# Side-chain substitutions in a nanobody designed against phosphoenolpyruvate carboxykinase

The starting design was a 123-residue nanobody directed at phosphoenolpyruvate carboxykinase, of which the sequence below may be a single domain. All structures and binding outcomes here were computed rather than measured. Numbering is sequential along each chain and follows no antibody scheme.

Target: MAKRLWSVFTEDMDHCYFSGSPYVERHHIFEGRQGYKEKSENRGFVIPLRYDLHPNGASFKATPENQQIDDKLKRMAQEYYEAHYGSREQFRQEFGRNYLD

Starting design: QVQLVESGGGLVQAGGSLRLSCAASESLSSIYYMGWFRQAPGPEREFVATISLSDGSTYYRNSVKGRFTISRDNAKNTVYLQMNNMKPEDTAVYYCAAGAPPPVNPKRLRLYWGQGTQVTVSS

The two are predicted to dock like this:
């Protein structure tokens, strides 16, 4: 049974955050080894993106614009974390590095 | 706060055309996307079309592709939905929507909705 994903960044998980496209994947802002996918889910760091903007999606195209989107999302998530969850050092411990320096 | 003012709804015969307009209270440059959703008799409001205001890309529900065209006029802060070859199943209340951050919380996407306009397609 699929886990219900949620986001601190949008009221609408069915359409792309930037474009409104219904053709989306729900992107985990932090993922990979070390449980970052689960940590993203716990913090609401999930965002709907159309397939060609999803950094780890099957249709992702590594353009400068798309790489800038990945950076933007990680910075947004850290800014949110520091406003609502904890300190910059706590963020670094939870997510492995600092994105705001 | 983004406010949306819709116009252009009405009664049309099957095969006919209507054009919906949605004027935004703010420059389109401050809005991520605008589009149209509709609610037929029944529980669900369904996606119809959106346009990304950063690059102009358009997205359509499959059942309206080739019949409906979404477009924008940046000078008028207005988005249009041209609906051609209309069918009885297109009958619904059409809502303009905008995805935009609020002024004091620029990272959270909020959906703003118009009041809706009735579109009725007679057979």
């Amino acid at each position: 049974m699929a886990k219900r994903l949620w986001s601190v960044f949008t009221e609408d998980m069915d359409h792309c955050y930037f474009s409104g496209s219904p053709y989306v994947e729900r992107h985990h802002i932090f993922e990979g080894r070390q449980g970052y996918k689960e940590k993203s889910e716990n913090r609401g760091f999930v965002i709907p993106l159309r397939y060609d903007l999803h950094p780890n999606g099957a249709s992702f195209k590594a353009t400068p614009e798309n790489q800038q989107i990945d950076d933007k999302l990680k910075r947004m998530a850290q800014e949110y974390y520091e406003a609502h969850y904890g300190s910059r050092e706590q963020f670094r411990q939870e997510f492995g590095r600092n994105y705001l320096d | 706060q983004v406010q949306l003012v819709e116009s252009g709804g009405g009664l049309v015969q099957a095969g006919g055309s209507l054009r919906l307009s949605c004027a935004a209270s703010e420059s389109l440059s401050s809005i991520y996307y605008m589009g149209w959703f509709r609610q037929a008799p029944g529980p669900e409001r369904e996606f119809v079309a959106t346009i990304s205001l950063s690059d102009g890309s358009t997205y359509y529900r499959n059942s309206v592709k080739g019949r409906f065209t979404i477009s924008r006029d940046n000078a008028k802060n207005t988005v249009y939905l041209q609906m051609n070859n209309m069918k009885p199943e297109d009958t619904a209340v059409y809502y303009c929507a905008a995805g935009a951050p609020p002024p004091v919380n620029p990272k959270r996407l909020r959906l703003y909705w118009g009041q809706g306009t009735q579109v009725t397609v007679s057979s």

The nanobody sat mostly on loops near the target's N-terminus. In CDR1, Tyr32 lay against target Tyr17 and Phe18, and Tyr33 against target Phe18, Ser19 and Gly20. In CDR2, Thr50 hydrogen-bonded to the backbone of target Ser19, and Tyr59 to target Arg50. Framework residues Phe37 and Phe47 touched target His15 and Pro22, respectively. CDR3 covered target Phe9, Thr10, Asp12 and Tyr17, and its Lys107 formed a salt bridge with Glu79 on a target helix.

Each mutant was compared with the best design so far, called the parent sequence.

## 1. Isoleucine in place of Leu109, proline in place of Leu111

These CDR3 substitutions were predicted to be unfavorable for binding. Leu109 had shared a backbone hydrogen bond with target Phe9 and touched target Thr10 and Tyr17, while Leu111 had met target Asp12. The mutant could not be placed reliably. Both new residues restrict the backbone and may have distorted the loop.

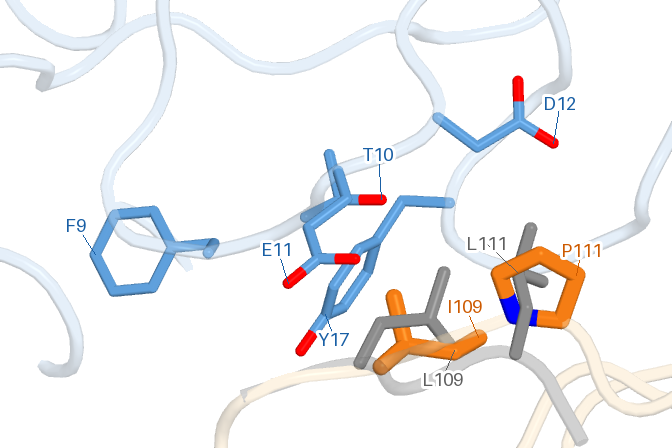
Binder Ile109 and Pro111 (orange) replace the leucines (gray) near target Phe9, Thr10, Asp12 and Tyr17 (blue). Each close-up shows one of several predicted models, with close polar atoms joined by dashes; some don't hold up in repeat predictions, and the text doesn't count them.

## 2. Aspartate in place of Tyr32, phenylalanine in place of Tyr59

Predicted affinity diminished versus the parent sequence. The binder lost an aromatic ring beside target Tyr17 and Phe18, and a hydroxyl beside target Arg50. No dependable pose emerged, and this mutant alone could not separate the two effects.

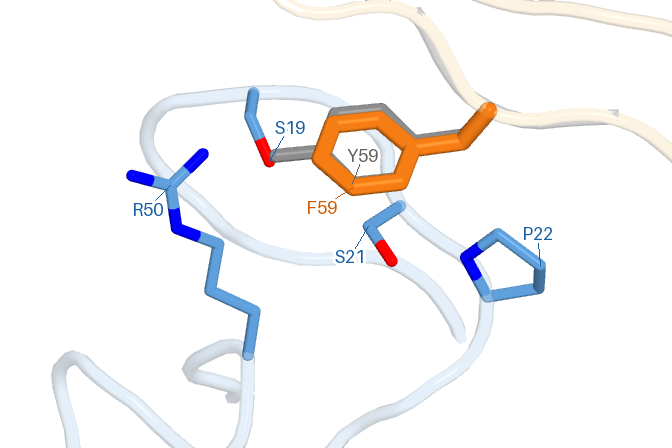
Phenylalanine replaces binder Tyr59, overlaid on the earlier pose near target Ser19, Ser21 and Arg50.

## 3. Isoleucine in place of Gly99

Built from the parent sequence, this mutant was predicted to be the weaker binder. Gly99 in CDR3 had made no lasting target contact, and the mutant's placement was uncertain, so contacts did not explain the loss. Glycine's smallness or flexibility may have mattered.

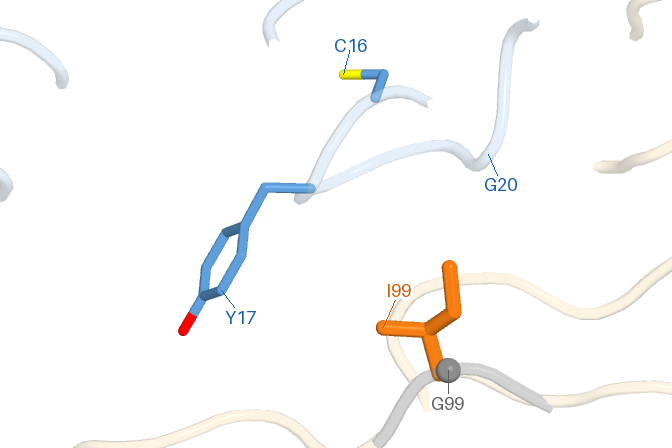
Isoleucine replaces binder Gly99, overlaid on the earlier pose near target Cys16, Tyr17 and Gly20.

## 4. Arginine in place of Tyr33

Against the target, this substitution made for a worse predicted binder. Tyr33 had covered target Phe18, Ser19 and Gly20, and with arginine no convincing pose remained. A flat ring plausibly suited this uncharged stretch better than a flexible, charged chain.

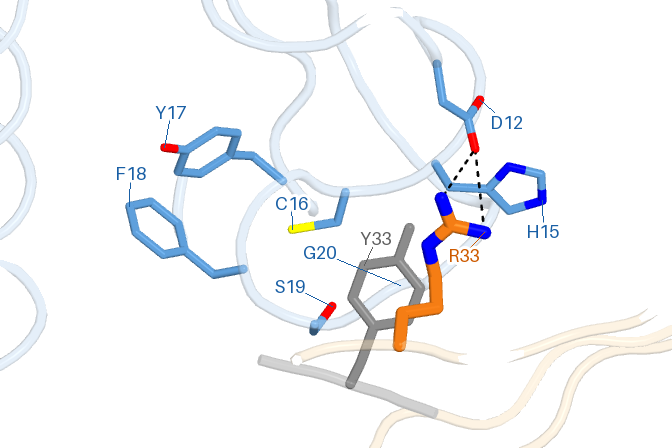
Arginine replaces binder Tyr33 near target Phe18, Ser19 and Gly20.

## 5. Lysine in place of Tyr33, glycine in place of Leu109

This pair weakened computed binding. Lysine put a charge where the ring had met target Phe18 through Gly20, and glycine removed the side chain that had rested on target Thr10 and Tyr17. Either could have been responsible, and the complex was too uncertain to interpret.

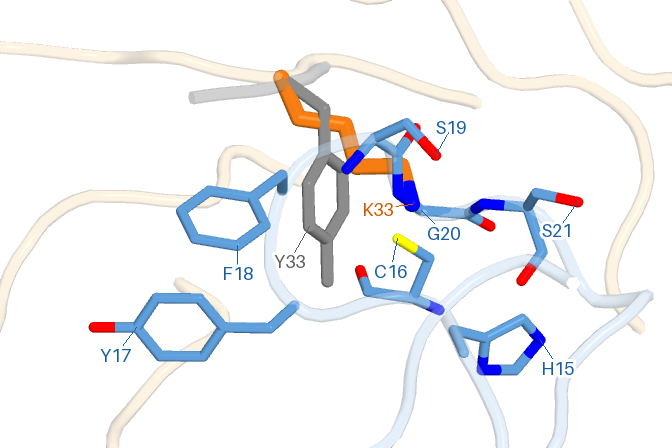
Lysine replaces binder Tyr33, overlaid on the earlier pose near target Phe18, Ser19 and Gly20.

## 6. Phenylalanine in place of Lys107, leucine in place of Arg108

These substitutions were flagged as a predicted affinity gain. Phe107 gave up the salt bridge to target Glu79 but nestled against target Phe9, Glu79 and Tyr80, keeping the backbone hydrogen bond to target Tyr17. Leu108 touched target Phe9 and Thr10, as arginine had. Aromatic packing may have outweighed the lost charge pair, although neither substitution was tested alone. This mutant became the parent sequence.

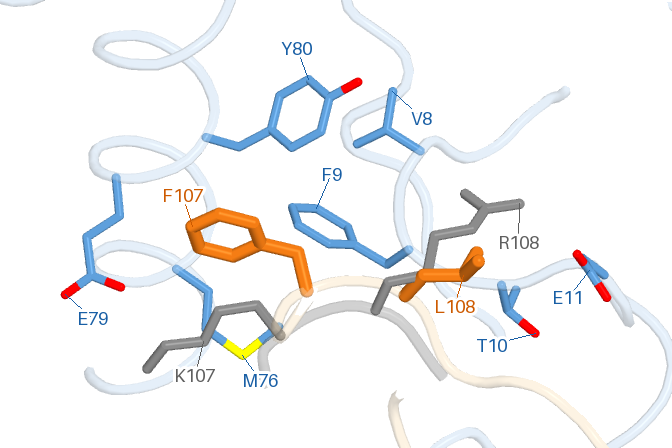
Binder Phe107 and Leu108 replace lysine and arginine near target Phe9, Thr10, Glu79 and Tyr80.

## 7. Histidine in place of Tyr59

Histidine was unfavorable for modelled binding. It still touched target Ser21 and Arg50, but lost tyrosine's contact with target Ser19 and the hydrogen bond to Arg50. The smaller ring apparently covered too little of this surface.

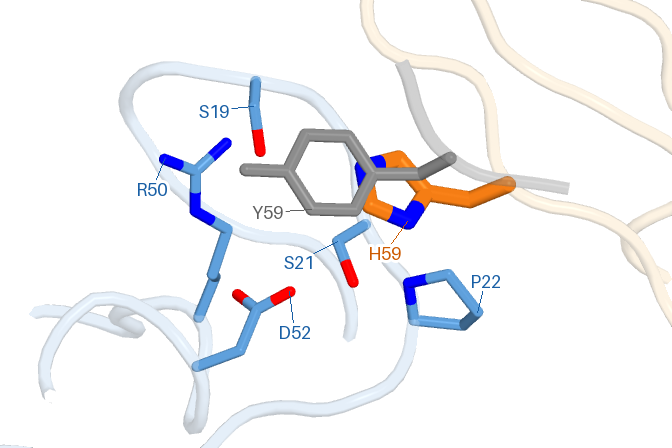
Histidine replaces binder Tyr59 near target Ser19, Ser21 and Arg50.

## 8. Phenylalanine in place of Tyr59

Predicted affinity was roughly retained from the parent sequence. Phenylalanine lost the hydrogen bond to target Arg50 but preserved the packing against target Ser19, Ser21 and Arg50, suggesting that the ring mattered more than the hydroxyl. It also cast suspicion on binder Asp32 in mutant 2, although that mutant had a different parent. Tyr59 was kept.

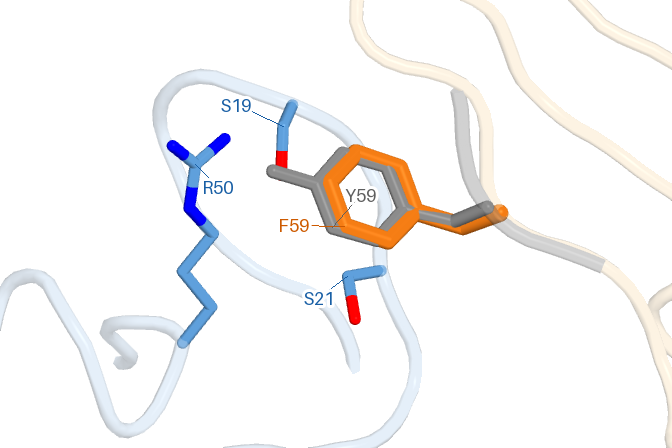
Phenylalanine replaces binder Tyr59 near target Ser19, Ser21 and Arg50.

## 9. Glutamine in place of Ser52

This CDR2 mutant was predicted to be a stronger binder than the parent sequence. Serine had only grazed target Phe18 and Ser19, whereas glutamine lay against both and hydrogen-bonded to target Arg50. Its longer reach probably filled a gap. Binder Asp55 also came near the like-charged target Glu65, a possible cost. Gln52 was carried forward.

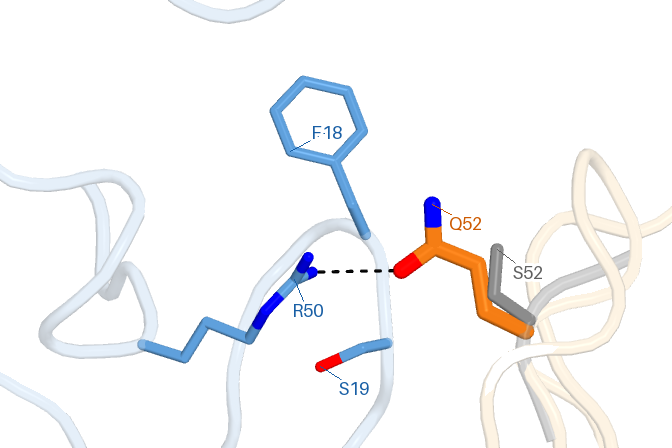
Glutamine replaces binder Ser52 near target Phe18, Ser19 and Arg50.

## 10. Asparagine in place of Tyr59

Asparagine made for a worse binder in the predictions. It reached only target Ser21, giving up target Ser19 and Arg50. As with histidine, a smaller polar side chain seemed unable to replace the broad ring.

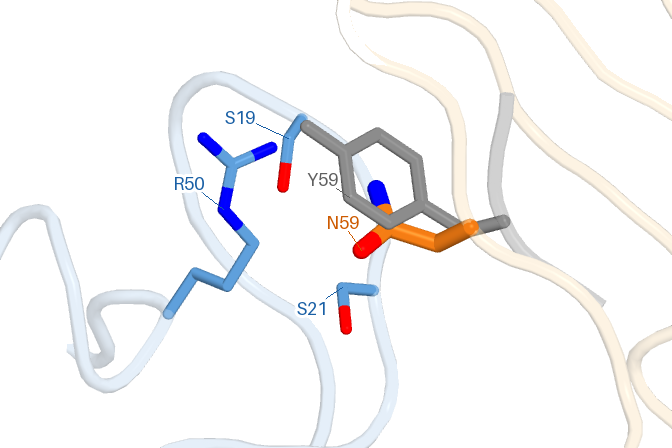
Asparagine replaces binder Tyr59 near target Ser19, Ser21 and Arg50.

## 11. Asparagine in place of Tyr59, arginine in place of Leu109

Together these substitutions weakened predicted binding. Asn59 touched target Ser21 and this time hydrogen-bonded to target Arg50, but lacked tyrosine's wider packing. Arg109 added hydrogen bonds to target Thr10 and the backbone of target Asp12, His15 and Cys16. It lost the parent's backbone bond to target Glu11, and binder Leu111 left target Asp12. The added bonds evidently did not offset the losses.

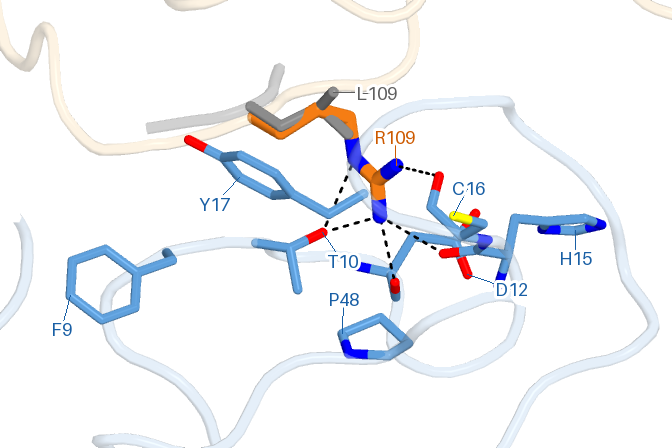
Arginine replaces binder Leu109 near target Thr10, Asp12, His15 and Cys16.

## 12. Arginine in place of Tyr33, lysine in place of Leu111

This pair was flagged for a large loss of predicted affinity. Positive charges replaced both the ring over target Phe18 through Gly20 and the leucine beside target Asp12. Lysine might in principle have paired with that aspartate, but there was no trustworthy pose to support the idea.

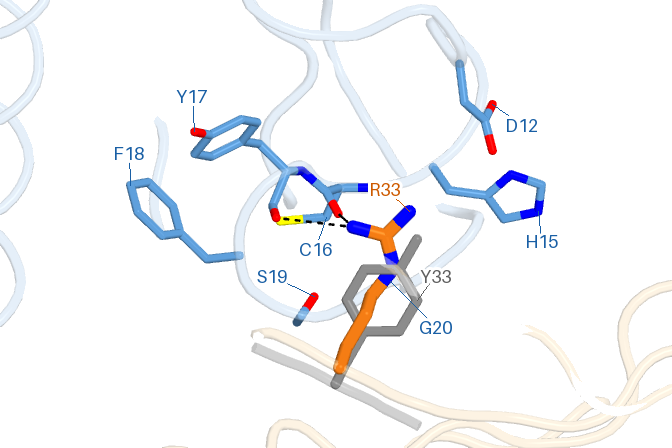
Arginine replaces binder Tyr33, with target Asp12 and His15 through Gly20 shown.

## 13. Arginine in place of both Pro106 and Leu109

These substitutions were favorable for predicted binding. Arg106, like the proline, made no persistent target contact. Arg109 kept the backbone bond to target Phe9 and the packing against target Tyr17, and added hydrogen bonds to target Thr10 and the Tyr17 backbone. The backbone bond to target Glu11 disappeared.

Elsewhere, binder Phe107 gained target Ala83 and His84 while losing target Met76 and its backbone bond to Tyr17. Binder Tyr32 gained contact with target Phe18 relative to the parent, and binder Leu111 left target Asp12. CDR3 may have resettled, but neither arginine could be credited alone. Both entered the parent sequence.

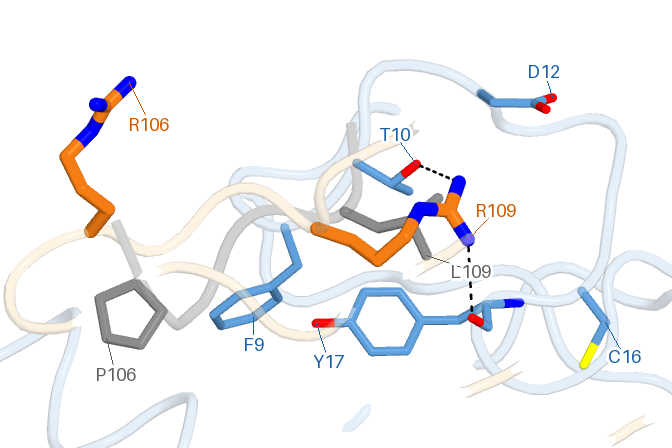
Arginines replace binder Pro106 and Leu109, with target Phe9, Thr10 and Tyr17 shown.

## 14. Histidine in place of Tyr59, valine in place of Phe107

Computed affinity fell sharply versus the parent sequence, and the mutant found no reliable pose. Histidine had already fared poorly alone. Valine was probably too short to span target Phe9 and the helix residues Glu79, Tyr80, Ala83 and His84, as phenylalanine had.

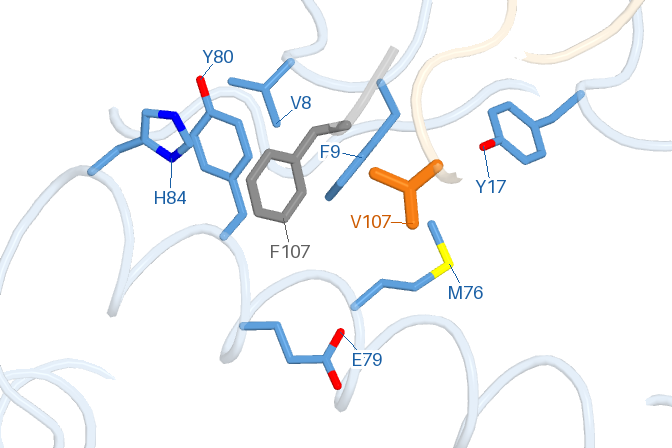
Valine replaces binder Phe107 near target Phe9, Glu79, Tyr80 and His84.

## 15. Lysine in place of Arg110

Built from the parent sequence, this mutant was predicted to bind about as well. Neither side chain held a steady contact with the target, and the positive charge was conserved. The substitution was not kept.

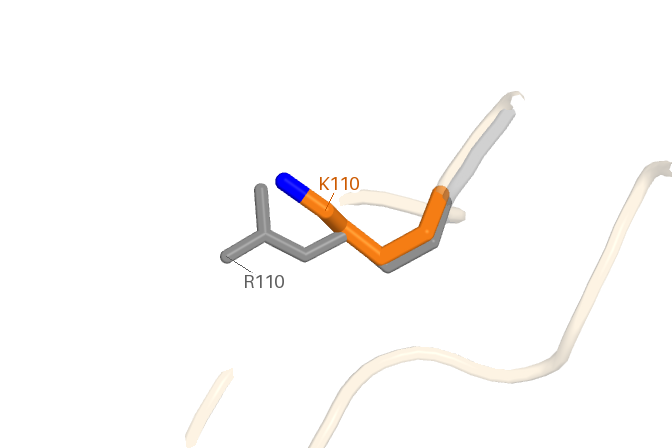
Lysine replaces binder Arg110, with no target residue near enough to show.

## 16. Arginine in place of Tyr33, phenylalanine in place of Thr50

This pair made for a far worse predicted binder. Both original residues had engaged target Ser19 and Gly20, so the substitutions altered the same patch from two CDRs. The mutant could not be positioned with confidence.

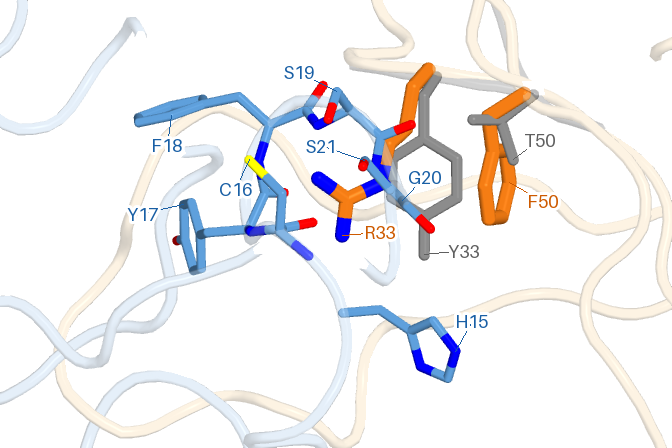
Binder Arg33 and Phe50 replace tyrosine and threonine, overlaid on the earlier pose near target Phe18, Ser19 and Gly20.

## 17. Arginine in place of Tyr33

On its own, this substitution greatly weakened modelled binding, again leaving no credible pose. The gains in CDR2 and CDR3 had apparently not made the ring over target Phe18 through Gly20 dispensable.

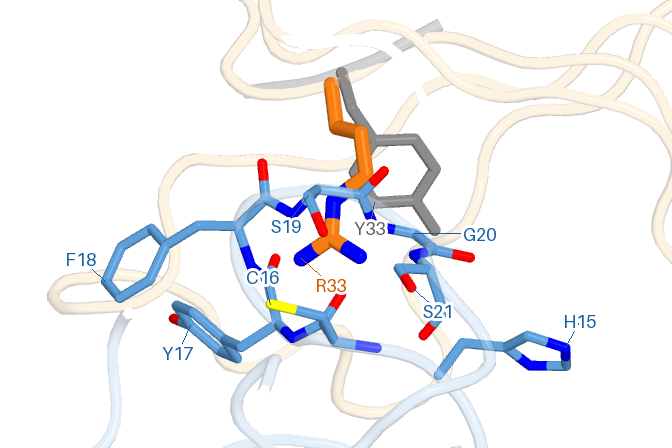
Arginine replaces binder Tyr33, overlaid on the earlier pose near target Phe18, Ser19 and Gly20.

## 18. Phenylalanine in place of Thr50

This substitution was flagged for a large predicted affinity loss. Threonine had hydrogen-bonded to the backbone of target Ser19 and fitted against target Gly20. Phenylalanine has no hydroxyl and probably crowded the loop, though its own contacts could not be established.

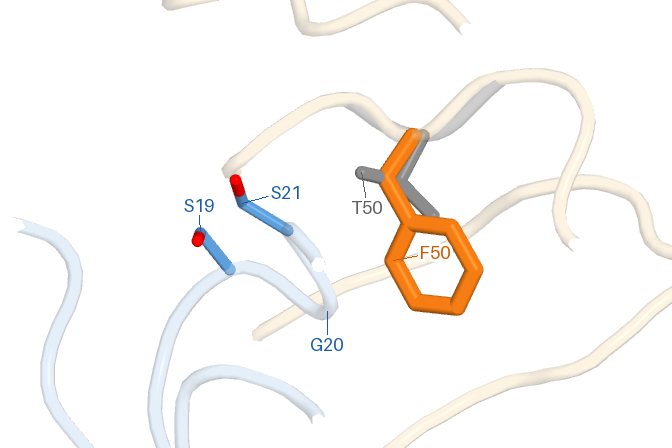
Phenylalanine replaces binder Thr50, overlaid on the earlier pose near target Ser19, Gly20 and Ser21.

## 19. Tryptophan in place of Tyr32, lysine in place of Tyr59

This pair was strongly unfavorable for predicted binding. Trp32 kept target Tyr17 and Phe18 and extended to Ser19 and Gly20. Lys59 abandoned target Ser19, Ser21 and Arg50 for Pro22 and Tyr23, hydrogen-bonding to the Pro22 backbone.

Binder Phe107 regained its backbone bond to target Tyr17 but lost target His84. Binder Arg109 bonded to the backbone of target Cys16, and binder Leu108 lost target Thr10. Repulsion between lysine and target Arg50 may have contributed to the decline, as may tryptophan's bulk.

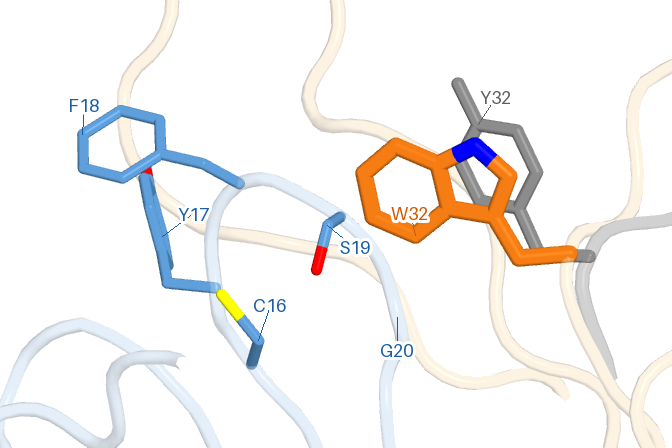
Tryptophan replaces binder Tyr32 near target Tyr17 through Gly20, with the old binder overlaid on the new pose.

## The best design

Mutant 13 was the best overall, carrying Gln52, Arg106, Phe107, Leu108 and Arg109.

Final design: QVQLVESGGGLVQAGGSLRLSCAASESLSSIYYMGWFRQAPGPEREFVATIQLSDGSTYYRNSVKGRFTISRDNAKNTVYLQMNNMKPEDTAVYYCAAGAPPPVNRFLRRLYWGQGTQVTVSS

It was predicted to bind far better than the starting design, with moderate confidence in the interface. Its model also showed binder Asp55 in a salt bridge with target Arg50, the backbone of binder Tyr60 hydrogen-bonded to target Tyr23, and binder Leu108 reaching target Glu11.

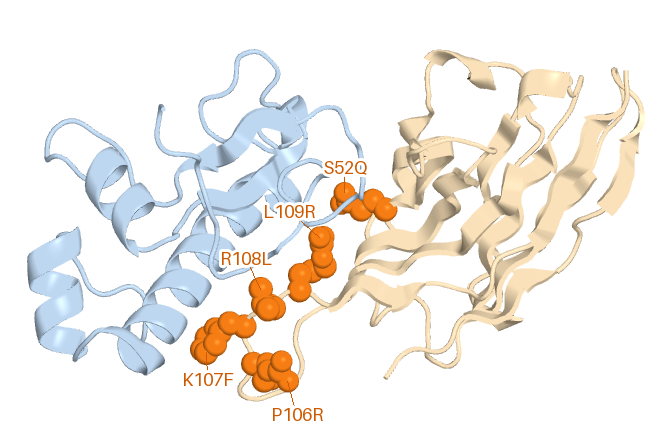
The final complex shows the target in pale blue, the binder in pale orange and the substituted side chains as orange spheres.

## What this target wants from a binder

The predictions favored a close fit around target residues 17 to 21 and Arg50. On the binder, this meant tyrosine at 33, a small hydrogen-bonding threonine at 50, the longer glutamine at 52, and tyrosine or phenylalanine at 59. Tyrosine also remained at 32, although its replacements were tested only in pairs.

In CDR3, they favored phenylalanine at 107, between target Phe9 and the helix, together with leucine at 108. Arginine at 109, bonding to target Thr10 and Tyr17, was favored when accompanied by arginine at 106.

The predictions argued against positive charge at binder position 33, bulk at 50 or 99, and smaller polar residues at 59. Extra hydrogen bonds did not guarantee a gain, and every mutant that gave up a tyrosine or phenylalanine at the interface for a nonaromatic residue was predicted to bind less well.